The target is the CRISPR-associated endoribonuclease Cas2 from the TACK group.

Target sequence: MFSVFYLRTLVFYDLSDDKRRSRLRDHLRSYGLRRIQYSGFIGDINPHDRHLLAIEVRKFIREERESVYIVPLCNRCVRLCKIISAKPVSIVEESEVEVV

Starting nanobody, numbered sequentially along the chain: QVQLQESGGGLVQPGGSLRLSCTASESNIRVKIMGWYRQISGKERELVARIYFRRPNTDYSDSVKGRFTITRDNTKNTVYLQMNSLKRGDTAVYYCNAQGFLGDDYKDIWGQGTQVTVSS

Backbone model:
């Protein structure tokens, strides 16, 4: 019960700059997180990676009203979560063609 | 300032192979992601292949899966794109991209591009 587990983790952000948002998204993908919303990501990360990510995302925040939320979920909370949407939301990583 | 050194492009017949290489030359950048994008004439630049340094996973565009392989040199900031079974539709300028931290800044760096032409 006390082994180090990956926890399902939600990451939401509100950044005002398009390029910084794109860079943050790529950085989140480097932790195995997958996009589920315009500004929301999900994936399973261990405590070490969650801590390091929290330190690193500070470097993307430049404006007073910008933020990044990192929300780990226990297994019970994951089972209670509901997704309400017009289209089915997939937790499988979305394939993206990046245009620059 | 970080710079990317690309090589390996050229002219090849359909069905042929090429190997692209790219090195990020700045020693104090902590590279997190390197990859290849391409620009087909008249279109916007698109992802071809990308490798993540922290976790050894890769992304490929659907059009190149099974034909192209991205690898990295574990001892330096270098990636390779092995391009097999090349088709005329692969003709493009190929750009190396590197992303990482230079001090407190997250950098997104592009190479100058290398031409790949698939023609008989």
């Amino acid at each position: 019960m006390f082994s180090v587990f990956y926890l399902r983790t939600l990451v939401f952000y509100d950044l005002s700059d398009d390029k910084r948002r794109s860079r943050l998204r790529d950085h989140l993908r480097s932790y195995g997180l997958r996009r589920i919303q315009y500004s929301g990501f999900i994936g399973d990360i261990n405590p070490h990676d969650r801590h390091l990510l929290a330190i690193e995302v500070r470097k993307f925040i430049r404006e007073e009203r910008e933020s990044v939320y990192i929300v780990p979920l226990c297994n019970r909370c994951v089972r209670l979560c509901k997704i309400i949407s017009a289209k089915p939301v997939s937790i499988v990583e979305e394939s993206e063609v990046e245009v620059v | 300032q970080v710079q990317l050194q690309e090589s390996g492009g050229g002219l090849v017949q359909p069905g042929g192979s090429l190997r692209l290489s790219c090195t990020a030359s700045e020693s104090n950048i902590r590279v997190k992601i390197m990859g290849w994008y391409r620009q087909i004439s008249g279109k916007e630049r698109e992802l071809v292949a990308r490798i993540y340094f922290r976790r050894p996973n890769t992304d490929y565009s659907d059009s190149v899966k099974g034909r192209f392989t991205i690898t990295r040199d574990n001892t330096k900031n270098t990636v390779y794109l092995q391009m097999n079974s090349l088709k005329r539709g692969d003709t493009a300028v190929y750009y190396c991209n590197a992303q990482g931290f230079l001090g407190d800044d997250y950098k997104d760096i592009w190479g100058q591009g290398t031409q790949v032409t698939v023609s008989s």

All structures and effects described here were predicted by computation, and none rests on a binding measurement.

The first design, K32Y+R55I, came out far ahead of the starting nanobody in the prediction. The starting sequence had no reliable placement on the target. Now Y32 in CDR1 lay against the target's H27 and S30 and hydrogen-bonded to H27, while I55 in CDR2 rested on the target's G32. Trading two flexible, charged side chains for an aromatic and an aliphatic one may have supplied a better packing surface, though their separate contributions were unknown. This design became the template.

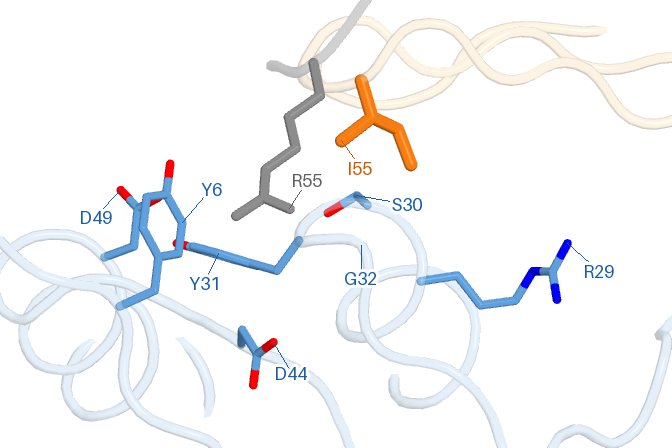
R55I is shown near the target's R29, S30, Y31 and G32, with the old side chain gray, the new one orange and target residues blue. In every panel, a dashed line is a polar contact in that particular model; the description keeps to bonds found in a majority of the models.

R54W, in CDR2, was predicted to be harmful. The arginine had touched the target's S30 and Y31, with a hydrogen bond to S30 and a salt bridge to E56. Tryptophan kept the packing and extended it to H27, but made neither polar interaction. The extra ring surface apparently could not repay their loss, and the template stayed unchanged.

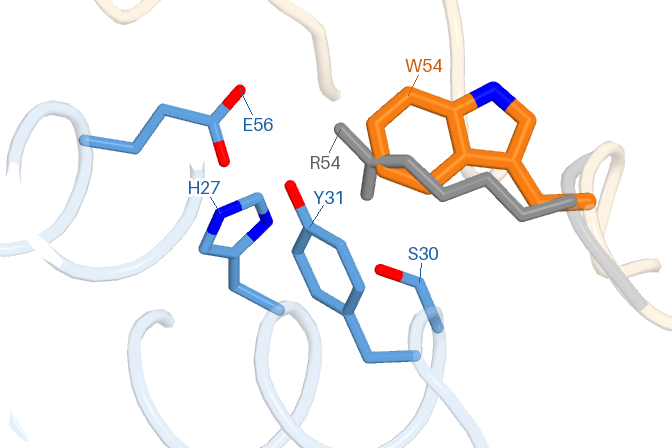
R54W is shown with the target's H27, S30, Y31 and E56.

The pair I55N+Q99K fell far behind the template in the prediction. It removed both the isoleucine resting on the target's G32 and a CDR3 glutamine that had leaned on the target's R23 and hydrogen-bonded to D26. No dependable binding arrangement emerged, so neither new side chain could be interpreted, and the pair was dropped.

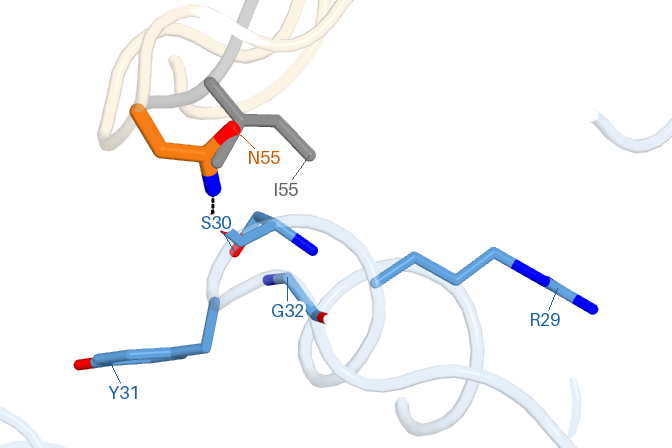
I55N is shown with the target's R29, S30, Y31 and G32.

On its own, I55N was predicted to be very harmful. Asparagine exchanged the packing on the target's G32 for hydrogen bonds to the backbone of R29 and S30. Nearby, the binder's R30 lost its salt bridge to the target's E56, and the binder's Y32 left S30 and moved its hydrogen bond from H27 to E56. New hydrogen bonds have to compete with water, and here a nonpolar contact seemed more valuable. I55 was kept.

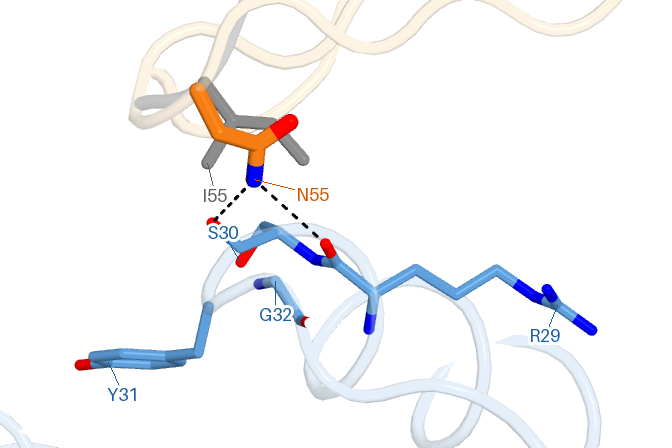
I55N is shown beside the target's R29 through G32.

G103S was predicted to be harmless, with no real gain either. Neither glycine nor serine at this CDR3 position stayed in contact with the target, so the added hydroxyl presumably had nothing to engage. It was not carried forward.

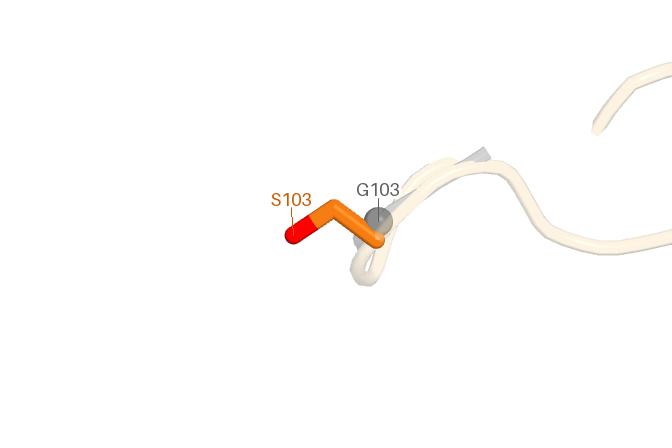
G103S is shown, with no target residue close enough to draw.

With Y32L+R54Y, the binder came out far behind in the prediction. The template's Y32 had engaged the target's H27 and S30, and its R54 had engaged S30, Y31 and E56. With both replaced, the binder could not be placed with confidence. Losing a ring and a charge over the same stretch of helix may have been too much, but the damage could not be assigned to either substitution.

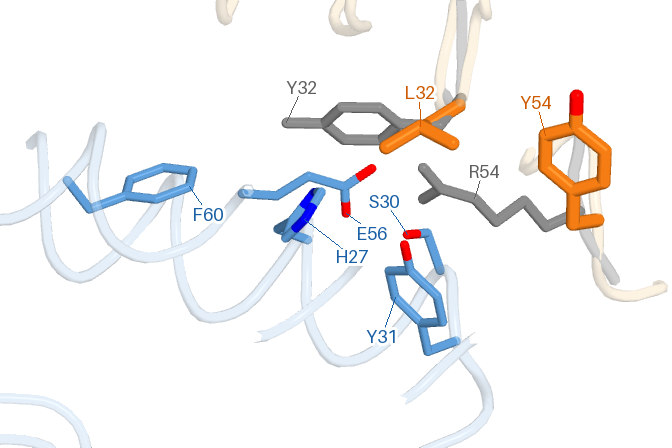
R54Y and Y32L are shown with the target's H27, S30, Y31, E56 and F60.

The CDR2 substitution Y52Q was also predicted to be very harmful. Tyrosine had lain against the target's R29 and S30, whereas the glutamine design had no credible docked structure. A flat, rigid ring probably offered support that a flexible amide could not, and the template was retained.

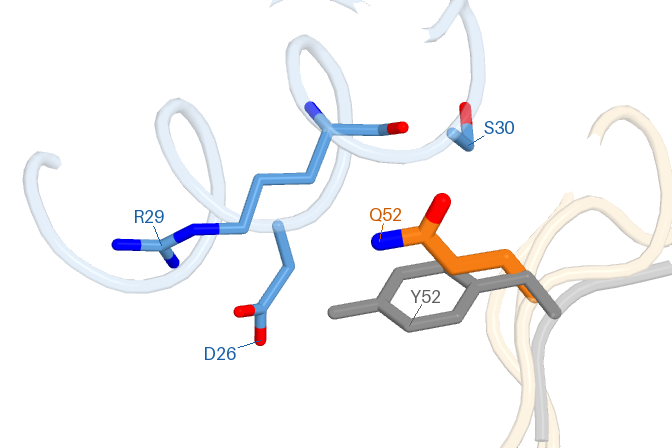
Y52Q is shown with the target's D26, R29 and S30.

Y52F came out ahead in the prediction. Phenylalanine preserved the packing on the target's R29 and S30, suggesting that the ring mattered and the hydroxyl was dispensable. Several neighboring contacts rearranged. The binder's R54 gained a salt bridge to the target's D49 and gave up its hydrogen bond to S30, while the binder's D105 paired with the target's K59. In CDR1, Y32 switched its hydrogen bond from the target's H27 to E56, and I33 lost contact with S30. The benefit may have come from this resettling, and Y52F joined the template.

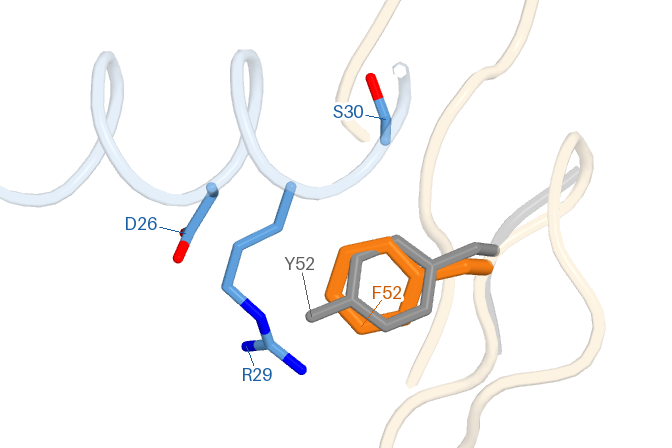
Y52F is shown with the target's D26, R29 and S30.

Against this new template, Y32S was predicted to be harmful. Tyrosine had covered the target's H27, S30 and E56 and hydrogen-bonded to E56, but serine only grazed H27 and S30. The binder's framework residue Y37 also lost its hydrogen bond to the target's R23. A hydroxyl alone seemed insufficient without a ring to fill the space and carry it to its partner, so Y32 stayed.

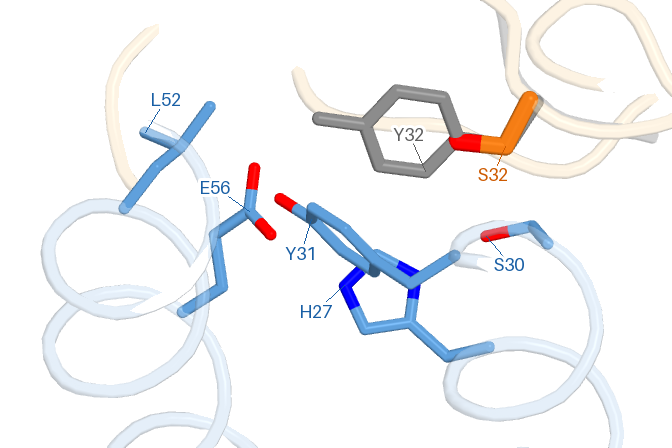
Y32S is shown with the target's H27, S30, Y31, L52 and E56.

K107Y, in CDR3, left the design level with the template in the prediction. Neither side chain made a lasting contact with the target. The adjacent Y106 picked up packing against the target's K59, but this brought no clear advantage, and the substitution was not adopted.

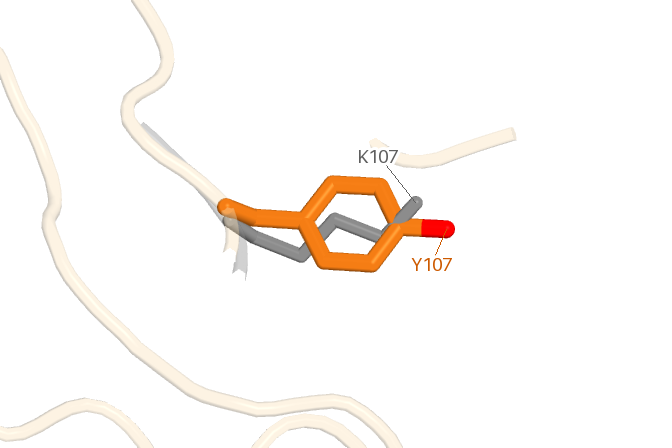
K107Y is shown, with no target residue within drawing range.

The design carrying Q99F came out behind in the prediction. Glutamine had rested on the target's R23 and hydrogen-bonded to D26. Phenylalanine instead lay against D26, R29 and S30, with the binder docked in a different way. A bulky ring unable to donate a hydrogen bond was probably a poor match for the original charged site, and Q99 was retained.

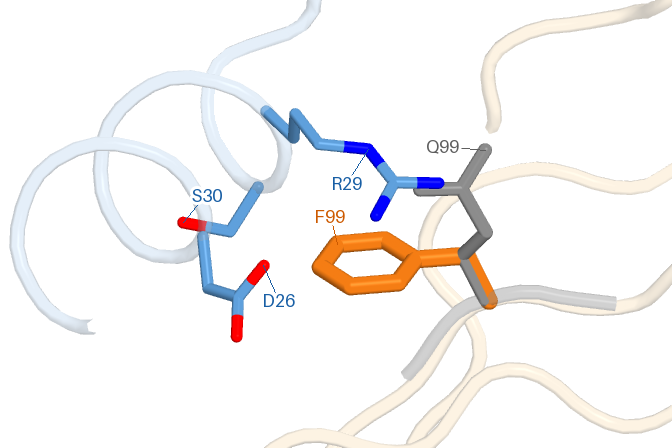
Q99F is shown with the target's D26, R29 and S30, with the old binder laid onto the new pose.

Y32L+N97Y was predicted to be strongly harmful. Leucine made only glancing contact with the target's H27 and S30 and lacked the tyrosine's bond to E56. In CDR3, N97 had just brushed the target's R23, and Y97 found no consistent partner. The binder shifted, and its Y37 and Q99 both lost their hold on R23. The result fitted a need for tyrosine at position 32, although N97Y may have shared the blame. Neither was kept.

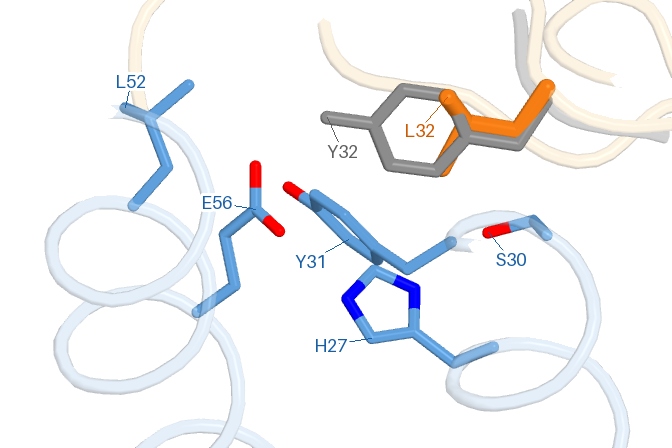
Y32L is shown with the target's H27, S30, Y31, L52 and E56.

R54D put the design far behind in the prediction. In this template, arginine lay on the target's Y31 and formed a salt bridge with D49. The short aspartate scarcely reached S30, the binder moved, and its Y32 traded the hydrogen bond to the target's E56 for one to H27. Together with R54W, this suggested that the position needed a long, positive side chain to reach the target's acidic groups. R54 stayed.

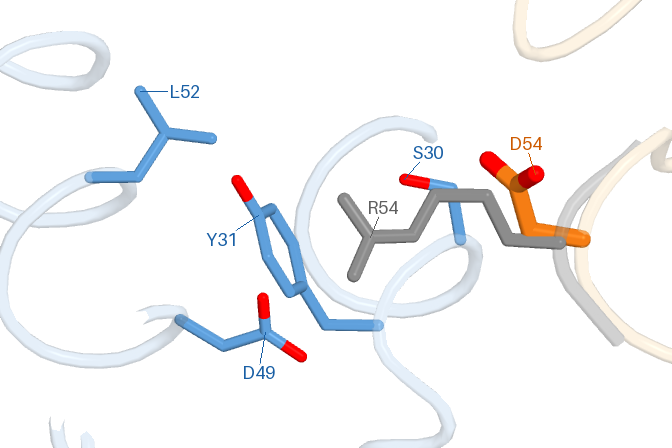
R54D is shown with the target's S30, Y31, D49 and L52.

For D108S, the predicted effect was very harmful. This CDR3 aspartate had packed against the target's R23 and formed a salt bridge with it, while serine made no persistent contact. The binder's Y37 and Q99 lost their contacts with R23 as well. The negative charge may therefore have held that arginine in place for several partners, and D108 was preserved.

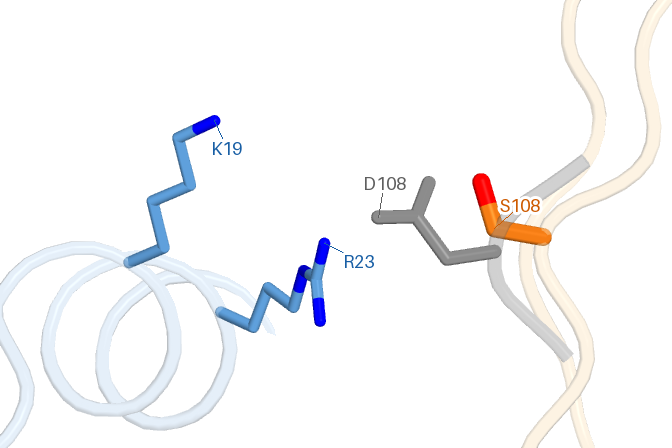
D108S is shown with the target's K19 and R23.

The combination I33V+D105L finished far behind in the prediction. In CDR1, the shorter valine lost isoleucine's packing on the target's D26, and in CDR3, leucine lost aspartate's salt bridge to the target's K59. The binder's F52 gained contact with D26, but its Y32 and Y37 lost their hydrogen bonds to the target's E56 and R23. Either substitution could have driven the decline, and both were discarded.

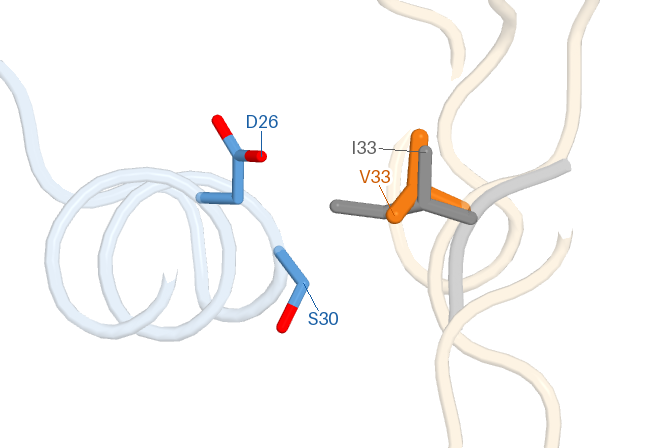
I33V is shown with the target's D26 and S30.

I33R was predicted to be severely harmful. Isoleucine had sat against the target's D26, but with arginine the binder had no trustworthy placement. Although an acidic neighbor might seem to invite a positive charge, the target's R23 and the binder's R50 were also in this region. Crowding or repulsion was a possible cause, and I33 remained.

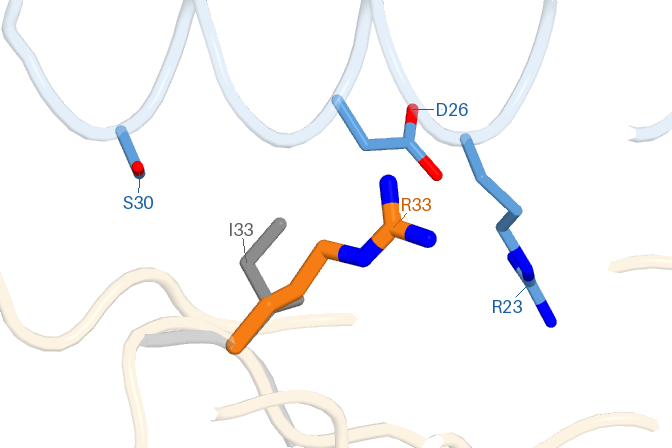
I33R is shown with the target's R23, D26 and S30, with the variant laid onto the earlier design's pose.

D59W, in CDR2, came out far behind in the prediction. Aspartate had formed a salt bridge with the target's R29, and tryptophan established no regular contact in its place. The binder's I33 and R54 gained packing on the target's S30, but this apparently did not make up for the missing charge pair. The template kept D59.

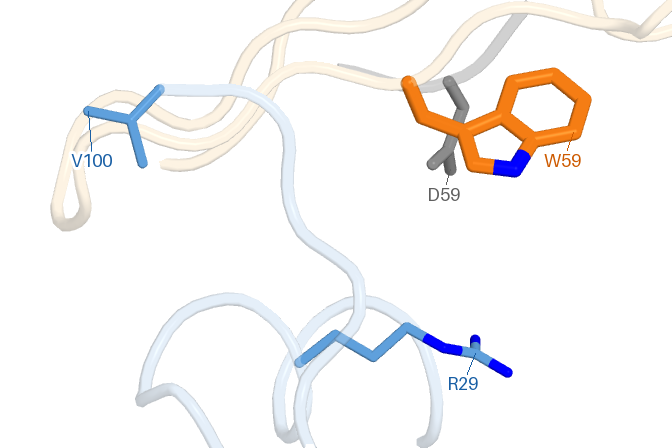
D59W is shown with the target's R29 and V100.

G100A, in CDR3, was predicted to be helpful. Neither glycine nor alanine maintained contact with the target, so the contacts did not explain the gain. Alanine allows fewer backbone conformations and might have steadied the loop between the binder's Q99 and F101, both of which touched the target in this design. The substitution was carried forward.

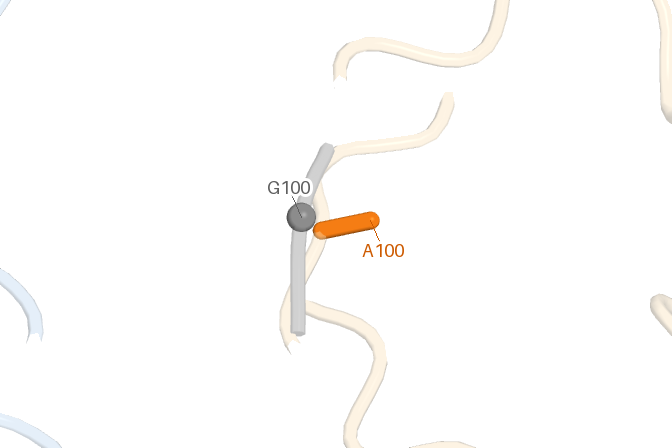
G100A is shown, with no target residue near enough to appear.

The best design overall was thus K32Y+Y52F+R55I+G100A. It came out far ahead of the starting nanobody in the prediction and had a confidently modelled interface.

Final sequence: QVQLQESGGGLVQPGGSLRLSCTASESNIRVYIMGWYRQISGKERELVARIFFRIPNTDYSDSVKGRFTITRDNTKNTVYLQMNSLKRGDTAVYYCNAQAFLGDDYKDIWGQGTQVTVSS

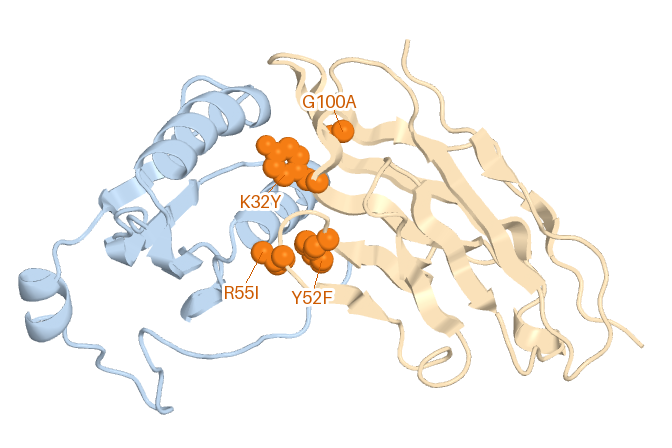
The whole final complex is shown with the target pale blue, the binder pale orange and the side chains that differ from the start as orange spheres.

Against this target, the predictions favored a binder that covered the helical surface from R23 to Y31 with rings and nonpolar side chains. The binder's position 32 was best served by tyrosine, which in the final model lay on the target's H27, S30 and Y31 and hydrogen-bonded to E56. Position 52 preferred an aromatic ring over the target's R29 and S30, with phenylalanine ahead of tyrosine. Isoleucine suited positions 33 and 55, finally resting on the target's D26 and S30, respectively. The binder's F101 and Y106 added packing that reached the target's K59 and F60, though neither was varied.

Around this surface, the predictions favored complementary charges: the binder's D108 against the target's R23, D59 against R29, and R54 against D49. Further salt bridges, not tested individually, joined the binder's R30, R50 and D105 to the target's E56, D26 and K59, respectively. The binder's Q99 supplied a hydrogen bond to the target's D26, while its Y37 and N97 bonded to R23. Away from direct contact, alanine was preferred to glycine at binder position 100, and the substitutions tried at 103 and 107 made little difference.

The predictions argued against trading a salt bridge for a large ring, reversing the charge at binder position 54 or removing it at 108. They also disfavored small or flexible replacements for the rings at 32 and 52, asparagine at 55, arginine at 33 and phenylalanine at 99.